A nanobody against a nucleotidyl transferase domain from Chitinophagaceae

The target was a polymerase nucleotidyl transferase domain-containing protein from Chitinophagaceae, and the sequence used may represent just one domain of it. Its site combined helical surface with adjoining loops and offered nonpolar side chains, acidic and basic groups, and accessible backbone. The binder was a nanobody of 112 residues. All structures and binding effects described here were calculated, and none was measured.

Target sequence: MSLSFNSNGHLHKTVELTLEEFEQHFGTNEWRKQKIRNALTLFEILGACGCTTVFIGGSFISTKINPNDIDLCFDLQNIDYDKLEQVFPDFFDHNKIGEIHRNLKCHVLYFDKTNHQFLHMLEKDKDGYPKGLVKINLKDIFYD

Starting nanobody: EVQLVESGGGLVQAGGSLRLSCVASGISVAGKIFAWYRQPPGNERDWVATILVLGTLYADSVKGRFTVSRDNAKNTLYLQMNSLEPEDTATYYCWDFDHEIWGQGTLVTVSS

The two are predicted to dock like this:
């Protein structure tokens, strides 16, 4: 499928992609591919722990050639926190989120049924104009 | 019936290396999530590392020094520990994500 970008290099609206489509459209150089590989590790662990949805945003979801990081907003609704603690303790702690950003260049954000403030933040550019995100369904991607 | 058995622990000098093994039976290590933990004497278990299908995650205290891997043919997980420090002294355990099962542990003692 083809994606539609506005004159500022942002998606016109949020689109749902498969992992393969995401990698194809946004893994256009080695700089970007490395950040995608790092993000896939987080998708696997949170997906295994019950996360079904992630939204991807920031300058990574744009025409920018070498974005510094990738913004990931994970759905908290179905997460098994006991299992997550066993395989990556303190995942949503501020210090751990900072470590993940420093080491993996992934900025970890989240949303749930009642709190969408991070999604709303990602859906606007620096000037307050709307921009689209990439939605990925994590259910069953990493099973078997 | 489902078991994890750690081995490879022992006494080592600071700066040395050890390779721990975790042999699985009744389950496969291939394509599955496992973790390594350690319990220092008189303390709680601390997370060390997690091996995933697509990658590995490490605690800050061991990053750059420890490496996890798996050998599907031997149904075995490994923890390669380099540049060991006295603070690494602990009983080391492997843990299976799917069944939430611990091994019996293997003792590592790092002397200065």
């Amino acid at each position: 499928m083809s994606l539609s970008f506005n004159s500022n290099g942002h998606l016109h609206k949020t689109v749902e992609l498969t992992l393969e489509e995401f990698e194809q459209h946004f893994g256009t150089n080695e700089w970007r591919k490395q950040k995608i590989r790092n993000a896939l590790t987080l998708f696997e662990i949170l997906g295994a722990c019950g996360c079904t949805t992630v939204f991807i945003g920031g300058s990574f979801i744009s025409t920018k050639i070498n974005p510094n990081d990738i913004d990931l907003c994970f759905d908290l609704q179905n997460i098994d926190y006991d299992k997550l603690e066993q395989v990556f303790p303190d995942f949503f702690d501020h210090n751990k989120i900072g470590e993940i950003h420093r080491n993996l260049k992934c900025h970890v954000l989240y949303f749930d049924k009642t709190n969408h403030q991070f999604l709303h933040m990602l859906e606007k550019d620096k000037d307050g104009y709307p921009k689209g995100l990439v939605k990925i369904n994590l259910k069953d991607i990493f099973y078997d | 019936e489902v078991q994890l058995v750690e081995s490879g622990g022992g006494l080592v000098q600071a700066g040395g290396s050890l390779r721990l093994s975790c042999v699985a039976s009744g389950i496969s290590v291939a394509g599955k999530i496992f973790a390594w933990y350690r319990q220092p004497p008189g303390n709680e278990r601390d997370w060390v590392a997690t091996i995933l299908v697509l990658g590995t995650l490490y605690a800050d205290s061991v990053k750059g020094r420890f490496t996890v891997s798996r050998d599907n043919a031997k149904n075995t997980l490994y923890l390669q520990m380099n540049s060991l420090e006295p603070e690494d002294t602990a009983t080391y355990y492997c843990w299976d994500f799917d069944h939430e099962i611990w091994g019996q542990g293997t003792l590592v003692t790092v002397s200065s």

Residues are numbered sequentially along each chain, without an antibody numbering scheme. In the starting model, the nanobody's CDR2 lay against the target helix bearing L40, T41, E44 and I45. Its framework and CDR3 met the target stretch from K83 to P89, which runs from a helix into a loop. Each candidate carried one mutation in the nanobody and was compared with the current lead, initially the starting design.

The first candidate, L54W in CDR2, outperformed the starting design in silico. Leucine had rested against target L40, E44 and F142, with a backbone hydrogen bond to E44. Tryptophan kept that bond and the contacts with L40 and F142, and although it gave up the packing against E44, it reached target L19 and I141 and added a backbone hydrogen bond to T41. The broad indole ring probably covered more of this hydrophobic patch than leucine could. This candidate became the current lead.

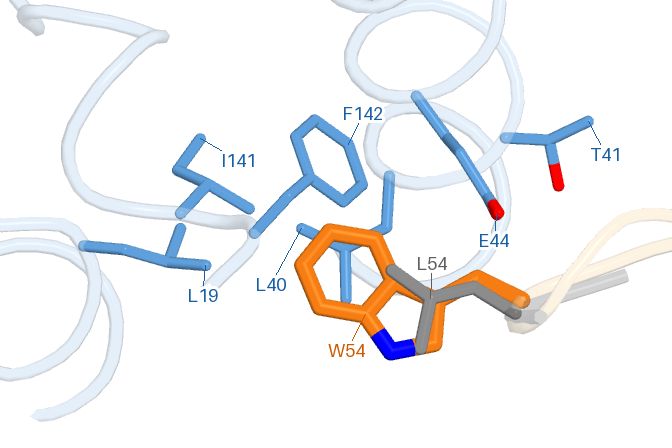
L54W beside target L19, L40, T41, E44, I141 and F142, with the old side chain in gray, the new one in orange and target residues in blue. Each close-up shows one of several predicted models, with close polar atoms joined by dashes; the text follows the consensus of the predictions, so the two can differ.

S28N, in CDR1, left predicted affinity essentially unchanged. Neither serine nor asparagine had a lasting contact with the target, although nanobody W54 settled against target E44 in this model. An exchange of small polar residues away from the interface apparently mattered little, and the mutation was not kept.

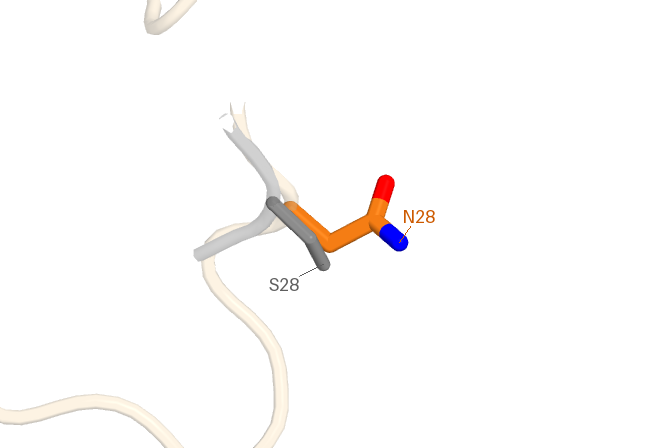
S28N, with no target residue near enough to be drawn.

The charge reversal E100K in CDR3 was predicted to be harmful. Lysine lay against target K83 just as glutamate had, and nanobody W54 gained contact with target E44, but the backbone hydrogen bond from nanobody F97 to K83 disappeared. Placing a positive charge beside the target's lysine may have disturbed this edge of the interface.

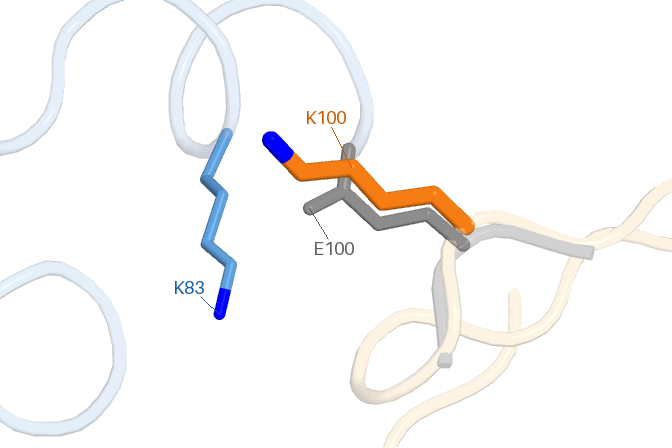
E100K next to target K83.

With W95H, also in CDR3, the modelled interface deteriorated. Tryptophan had lain against target Q86 and V87, whereas histidine only grazed Q86. Nearby, nanobody Y37 lost a hydrogen bond to Q86, W47 lost its packing against V87, and F97 no longer reached target C49. New contacts from nanobody W54 to target E44 and from L57 to I45 did not compensate. The smaller, more polar ring seemed unable to cover V87 or support the neighboring side chains.

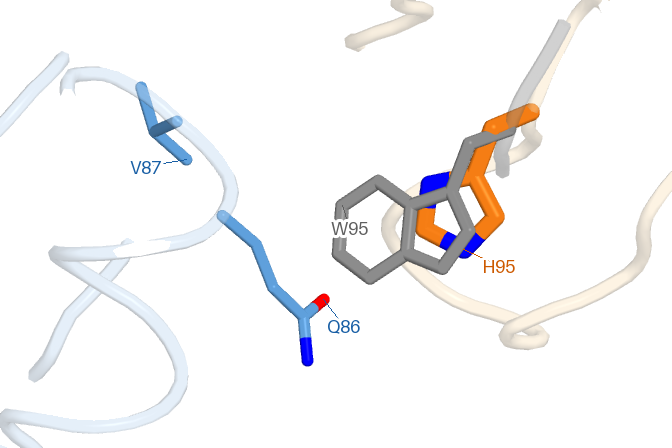
W95H with target Q86 and V87.

Predicted affinity fell sharply with T50L in CDR2. Threonine had both touched target V87 and hydrogen bonded to its backbone. The leucine candidate could not be placed reliably on the target, so its contacts were unknown. Leucine is bulkier and has no hydroxyl, and it plausibly crowded the site while leaving a backbone polar group without a partner.

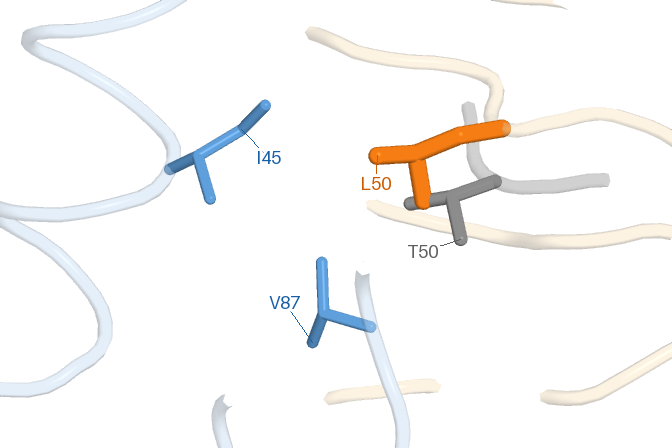
T50L with target I45 and V87.

L52F, further along CDR2, underperformed the current lead in silico by a wide margin. Leucine had fitted against target E44 and I45, and phenylalanine retained only I45. The losses extended to the framework, where Y37 gave up a hydrogen bond to target Q86 and W47 came away from V87 and F88. Both residues are hydrophobic, so shape was the likelier cause, with the rigid ring shifting the way the nanobody sat on the helix.

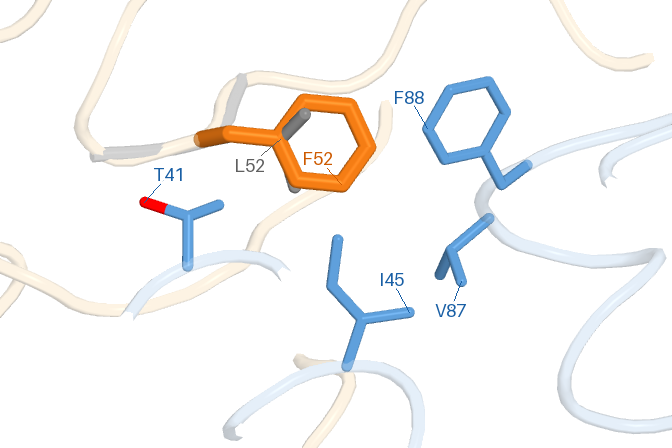
L52F with target T41, I45, V87 and F88, with the old binder superimposed on the new pose.

The CDR3 mutation D98Y lowered predicted affinity. Aspartate had been only marginally in touch with target K83, and the same was true of tyrosine, so the contacts did not explain the result. One possibility was that the negative charge had attracted the lysine from a distance.

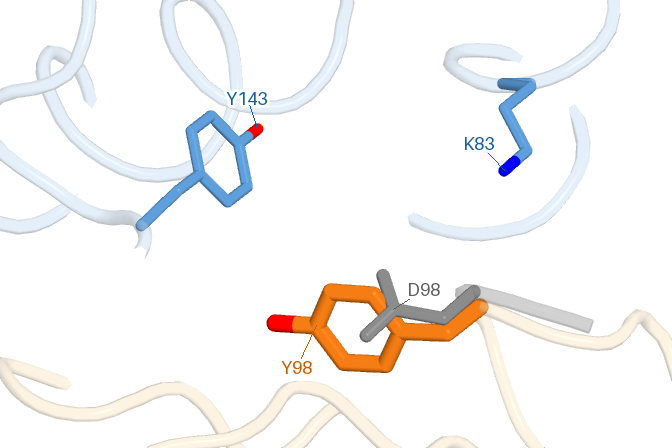
D98Y with target K83 and Y143.

At the neighboring position, F97L was predicted to be harmful. Phenylalanine had contacted target A48, C49, K83 and V87 and made a backbone hydrogen bond to K83. Leucine kept only the packing against K83 and V87. Nanobody I33 drew closer to target E44 and V87, and W54 to E44, but W47 lost its hold on V87 and F88. The branched side chain may have sat awkwardly here, at the expense of the backbone bond and the framework contacts.

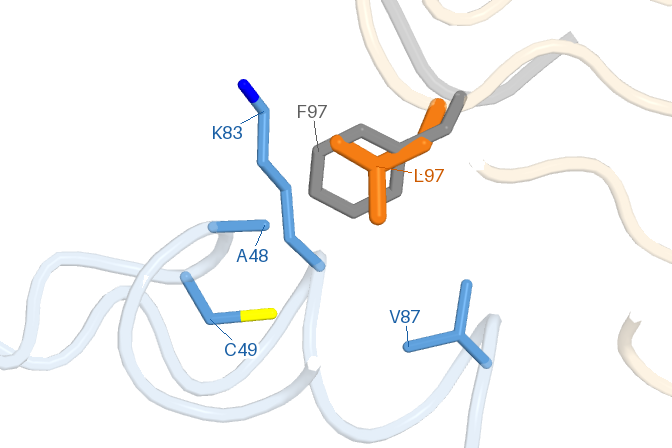
F97L among target A48, C49, K83 and V87.

G31R in CDR1 was predicted to be harmless, though it brought no benefit. Glycine had made no persistent contact with the target, and the long, charged arginine found none either. The position was probably exposed to solvent, and the current lead stayed as it was.

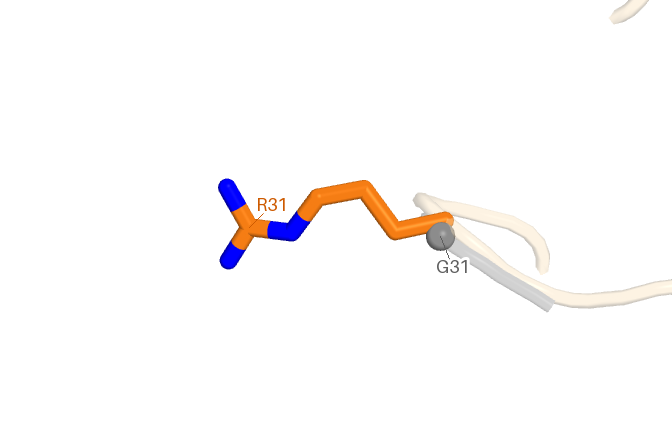
G31R, with no target residue within drawing distance.

The candidate carrying W54I in CDR2 underperformed in silico. Isoleucine held on to target L40 and F142 and to the backbone hydrogen bond with E44, but lost L19, I141 and the bond to T41. Its contacts resembled those of the original leucine. Taken together, the three residues suggested that hydrophobicity alone was not enough, and that the patch rewarded the reach and flat face of tryptophan.

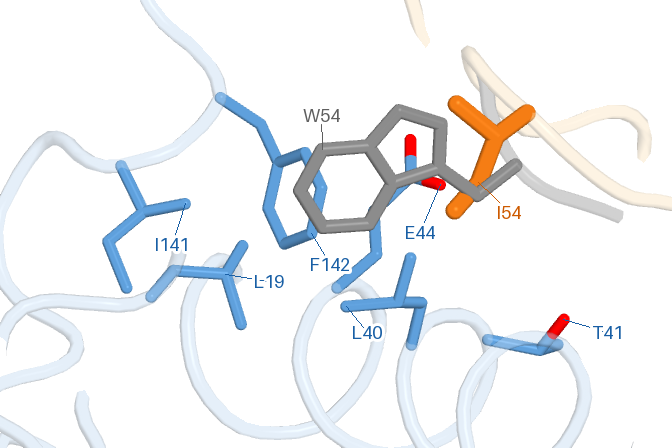
W54I with target L19, L40, T41, E44, I141 and F142.

I33H, in CDR1, was predicted to be very harmful. Isoleucine had only brushed target E44, A48 and V87, yet with histidine the modelling produced no dependable arrangement of the complex. Position 33 lay between the two target segments gripped by the nanobody, where a polar ring may have been hard to accommodate.

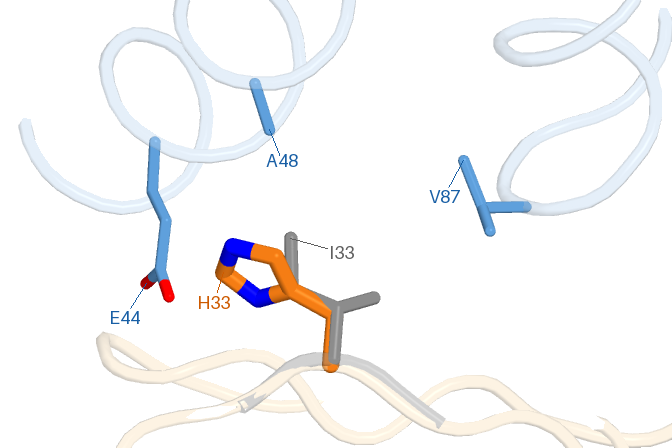
I33H with target E44, A48 and V87, with the variant superimposed on the earlier design's pose.

The modelled interface deteriorated greatly with G55K in CDR2. Glycine had lightly touched target T41 and E44. Lysine made firmer contact with T41, but nanobody W54 lost target L19, and W47 lost V87 and F88. Glycine permits close approach and backbone angles that other residues resist, so a long side chain here probably distorted or displaced the turn that presented W54.

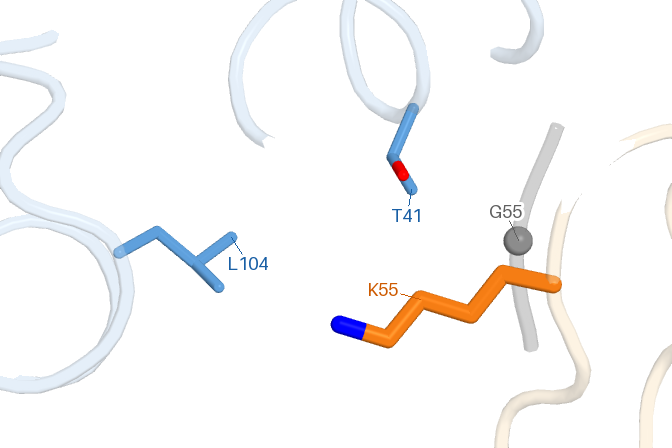
G55K with target T41 and L104.

Predicted affinity fell with the conservative CDR1 mutation I33L. Leucine pressed against target V87, replacing the light contacts of isoleucine with E44, A48 and V87, and nanobody W47 formed a hydrogen bond to the V87 backbone. These apparent gains did not account for the decline. Moving the branch point of the side chain may have spoiled its fit toward the helix bearing E44 and A48.

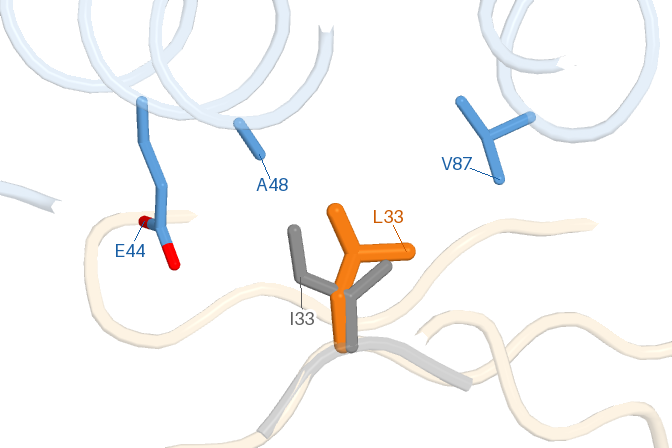
I33L with target E44, A48 and V87.

D98S in CDR3 also underperformed the current lead in silico. Serine, like aspartate, stayed at the fringe of target K83, and the contacts again gave no explanation. Since a large and a small neutral residue had both fared worse, size was an unlikely cause. The charge of aspartate, or its influence on the shape of the loop, was more plausible.

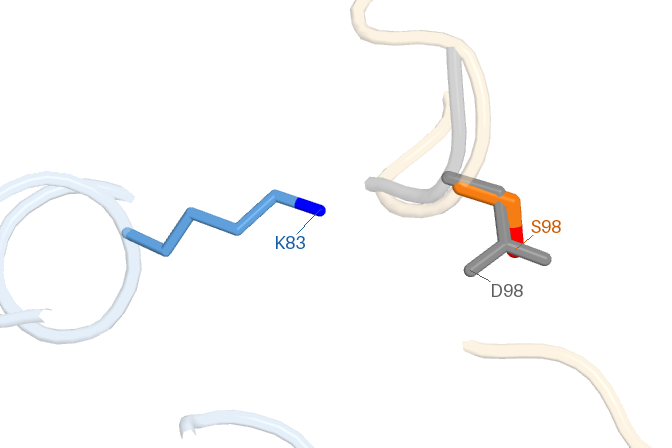
D98S near target K83.

Shortening the CDR1 side chain with I33V caused a large drop in predicted affinity. Valine still skimmed target E44 and V87 but no longer reached A48, a small change for so great an effect. With histidine, leucine and valine all inferior, the position appeared to need both the length and the branching of isoleucine, perhaps partly to brace the nanobody's own loops.

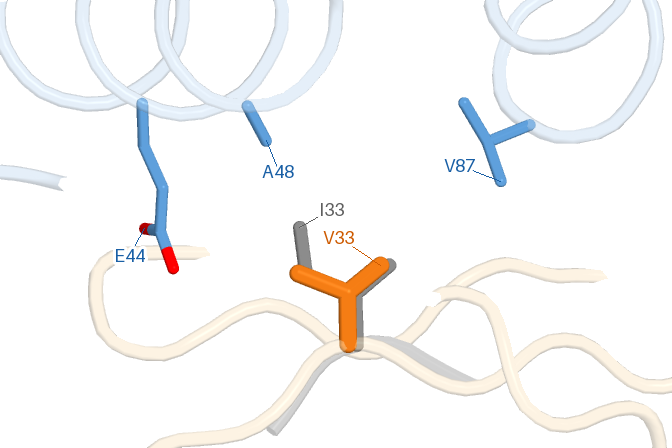
I33V with target E44, A48 and V87.

L57E in CDR2 was predicted to be severely harmful. Leucine had rested on the aromatic ring of target F88, and the glutamate candidate yielded no trustworthy binding geometry. A carboxylate is costly to strip of water, and this largely nonpolar part of the site probably offered it little in return.

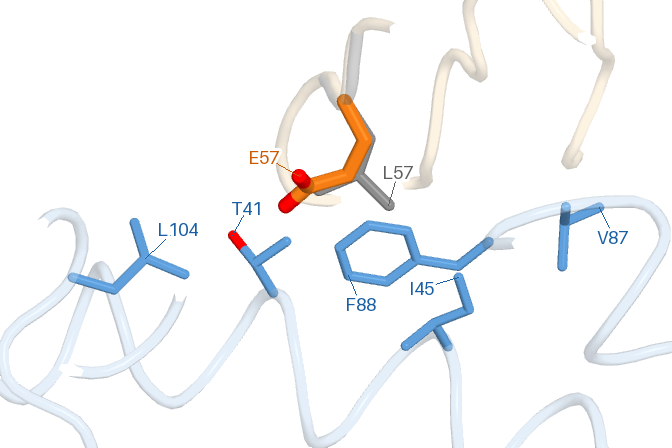
L57E with target T41, I45, V87, F88 and L104, with the variant superimposed on the earlier design's pose.

F97A in CDR3 was predicted to be helpful, and this candidate became the current lead. Alanine gave up the packing of phenylalanine against target A48, C49, K83 and V87 but preserved the backbone hydrogen bond to K83. Nanobody I33 closed in on target E44 and V87 and L57 reached I45, while W47 lost V87. Removing the ring may have let the surfaces settle together more comfortably. The tighter I33 contacts could not be the whole reason, because F97L had produced them too. Unlike leucine, alanine kept both the backbone bond and the contact of W47 with target F88.

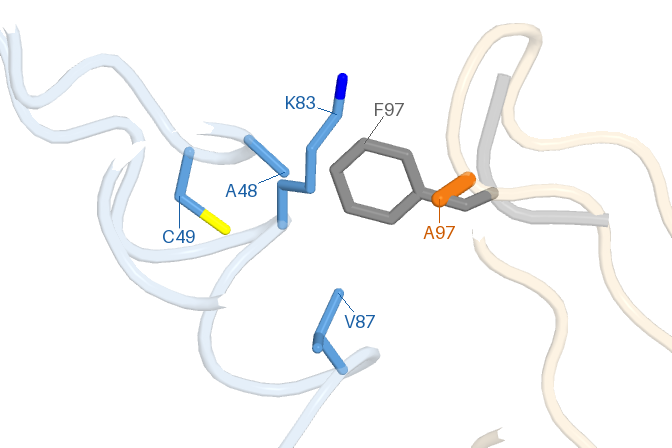
F97A among target A48, C49, K83 and V87.

The best design overall was therefore L54W + F97A, which outperformed the starting nanobody in silico and had a confidently modelled interface. In that model, W54 lay against target L40, E44, I141 and F142, though no longer L19. Nanobody D60 and E100 sat near the like charges of target E99 and D80, respectively.

Final nanobody: EVQLVESGGGLVQAGGSLRLSCVASGISVAGKIFAWYRQPPGNERDWVATILVWGTLYADSVKGRFTVSRDNAKNTLYLQMNSLEPEDTATYYCWDADHEIWGQGTLVTVSS

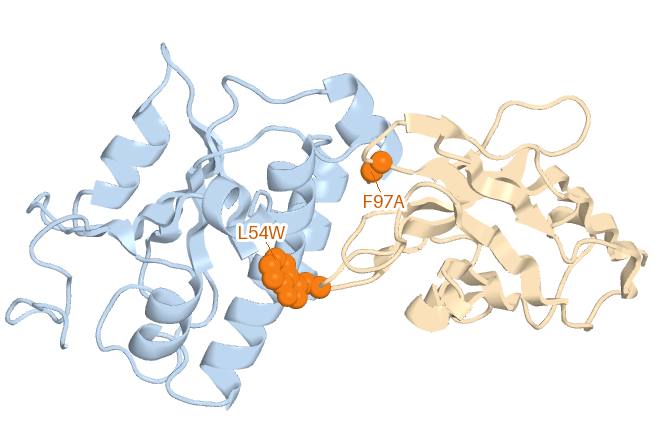
The whole final complex, with the target in pale blue, the nanobody in pale orange and the side chains that differ from the start as orange spheres.

The predictions favored a binder that joined two parts of this target. On the side of target L40, I141 and F142, they favored a large aromatic residue at nanobody position 54, flexible glycine at 55, and leucine at 52 against E44 and I45, with the CDR2 backbone hydrogen bonded to T41 and E44. On the side of target Q86 to P89, they favored tryptophan at 95, a small hydroxyl-bearing residue at 50 for the V87 backbone, and nonpolar leucine at 57 against F88. Framework Y37 and W47 also contacted this stretch, although neither was varied. Isoleucine was preferred at 33, and near target K83 the models preferred acidic residues at 98 and 100 and a small residue at 97 that kept its backbone hydrogen bond.

The changes to avoid, by these predictions, were added bulk at 50, 52 or 55, smaller side chains at 54 or 95, leucine at 97, even conservative replacements at 33, an acid against target F88 and a positive charge beside target K83. The mutations at 28 and 31, away from the target, made no appreciable difference to predicted binding.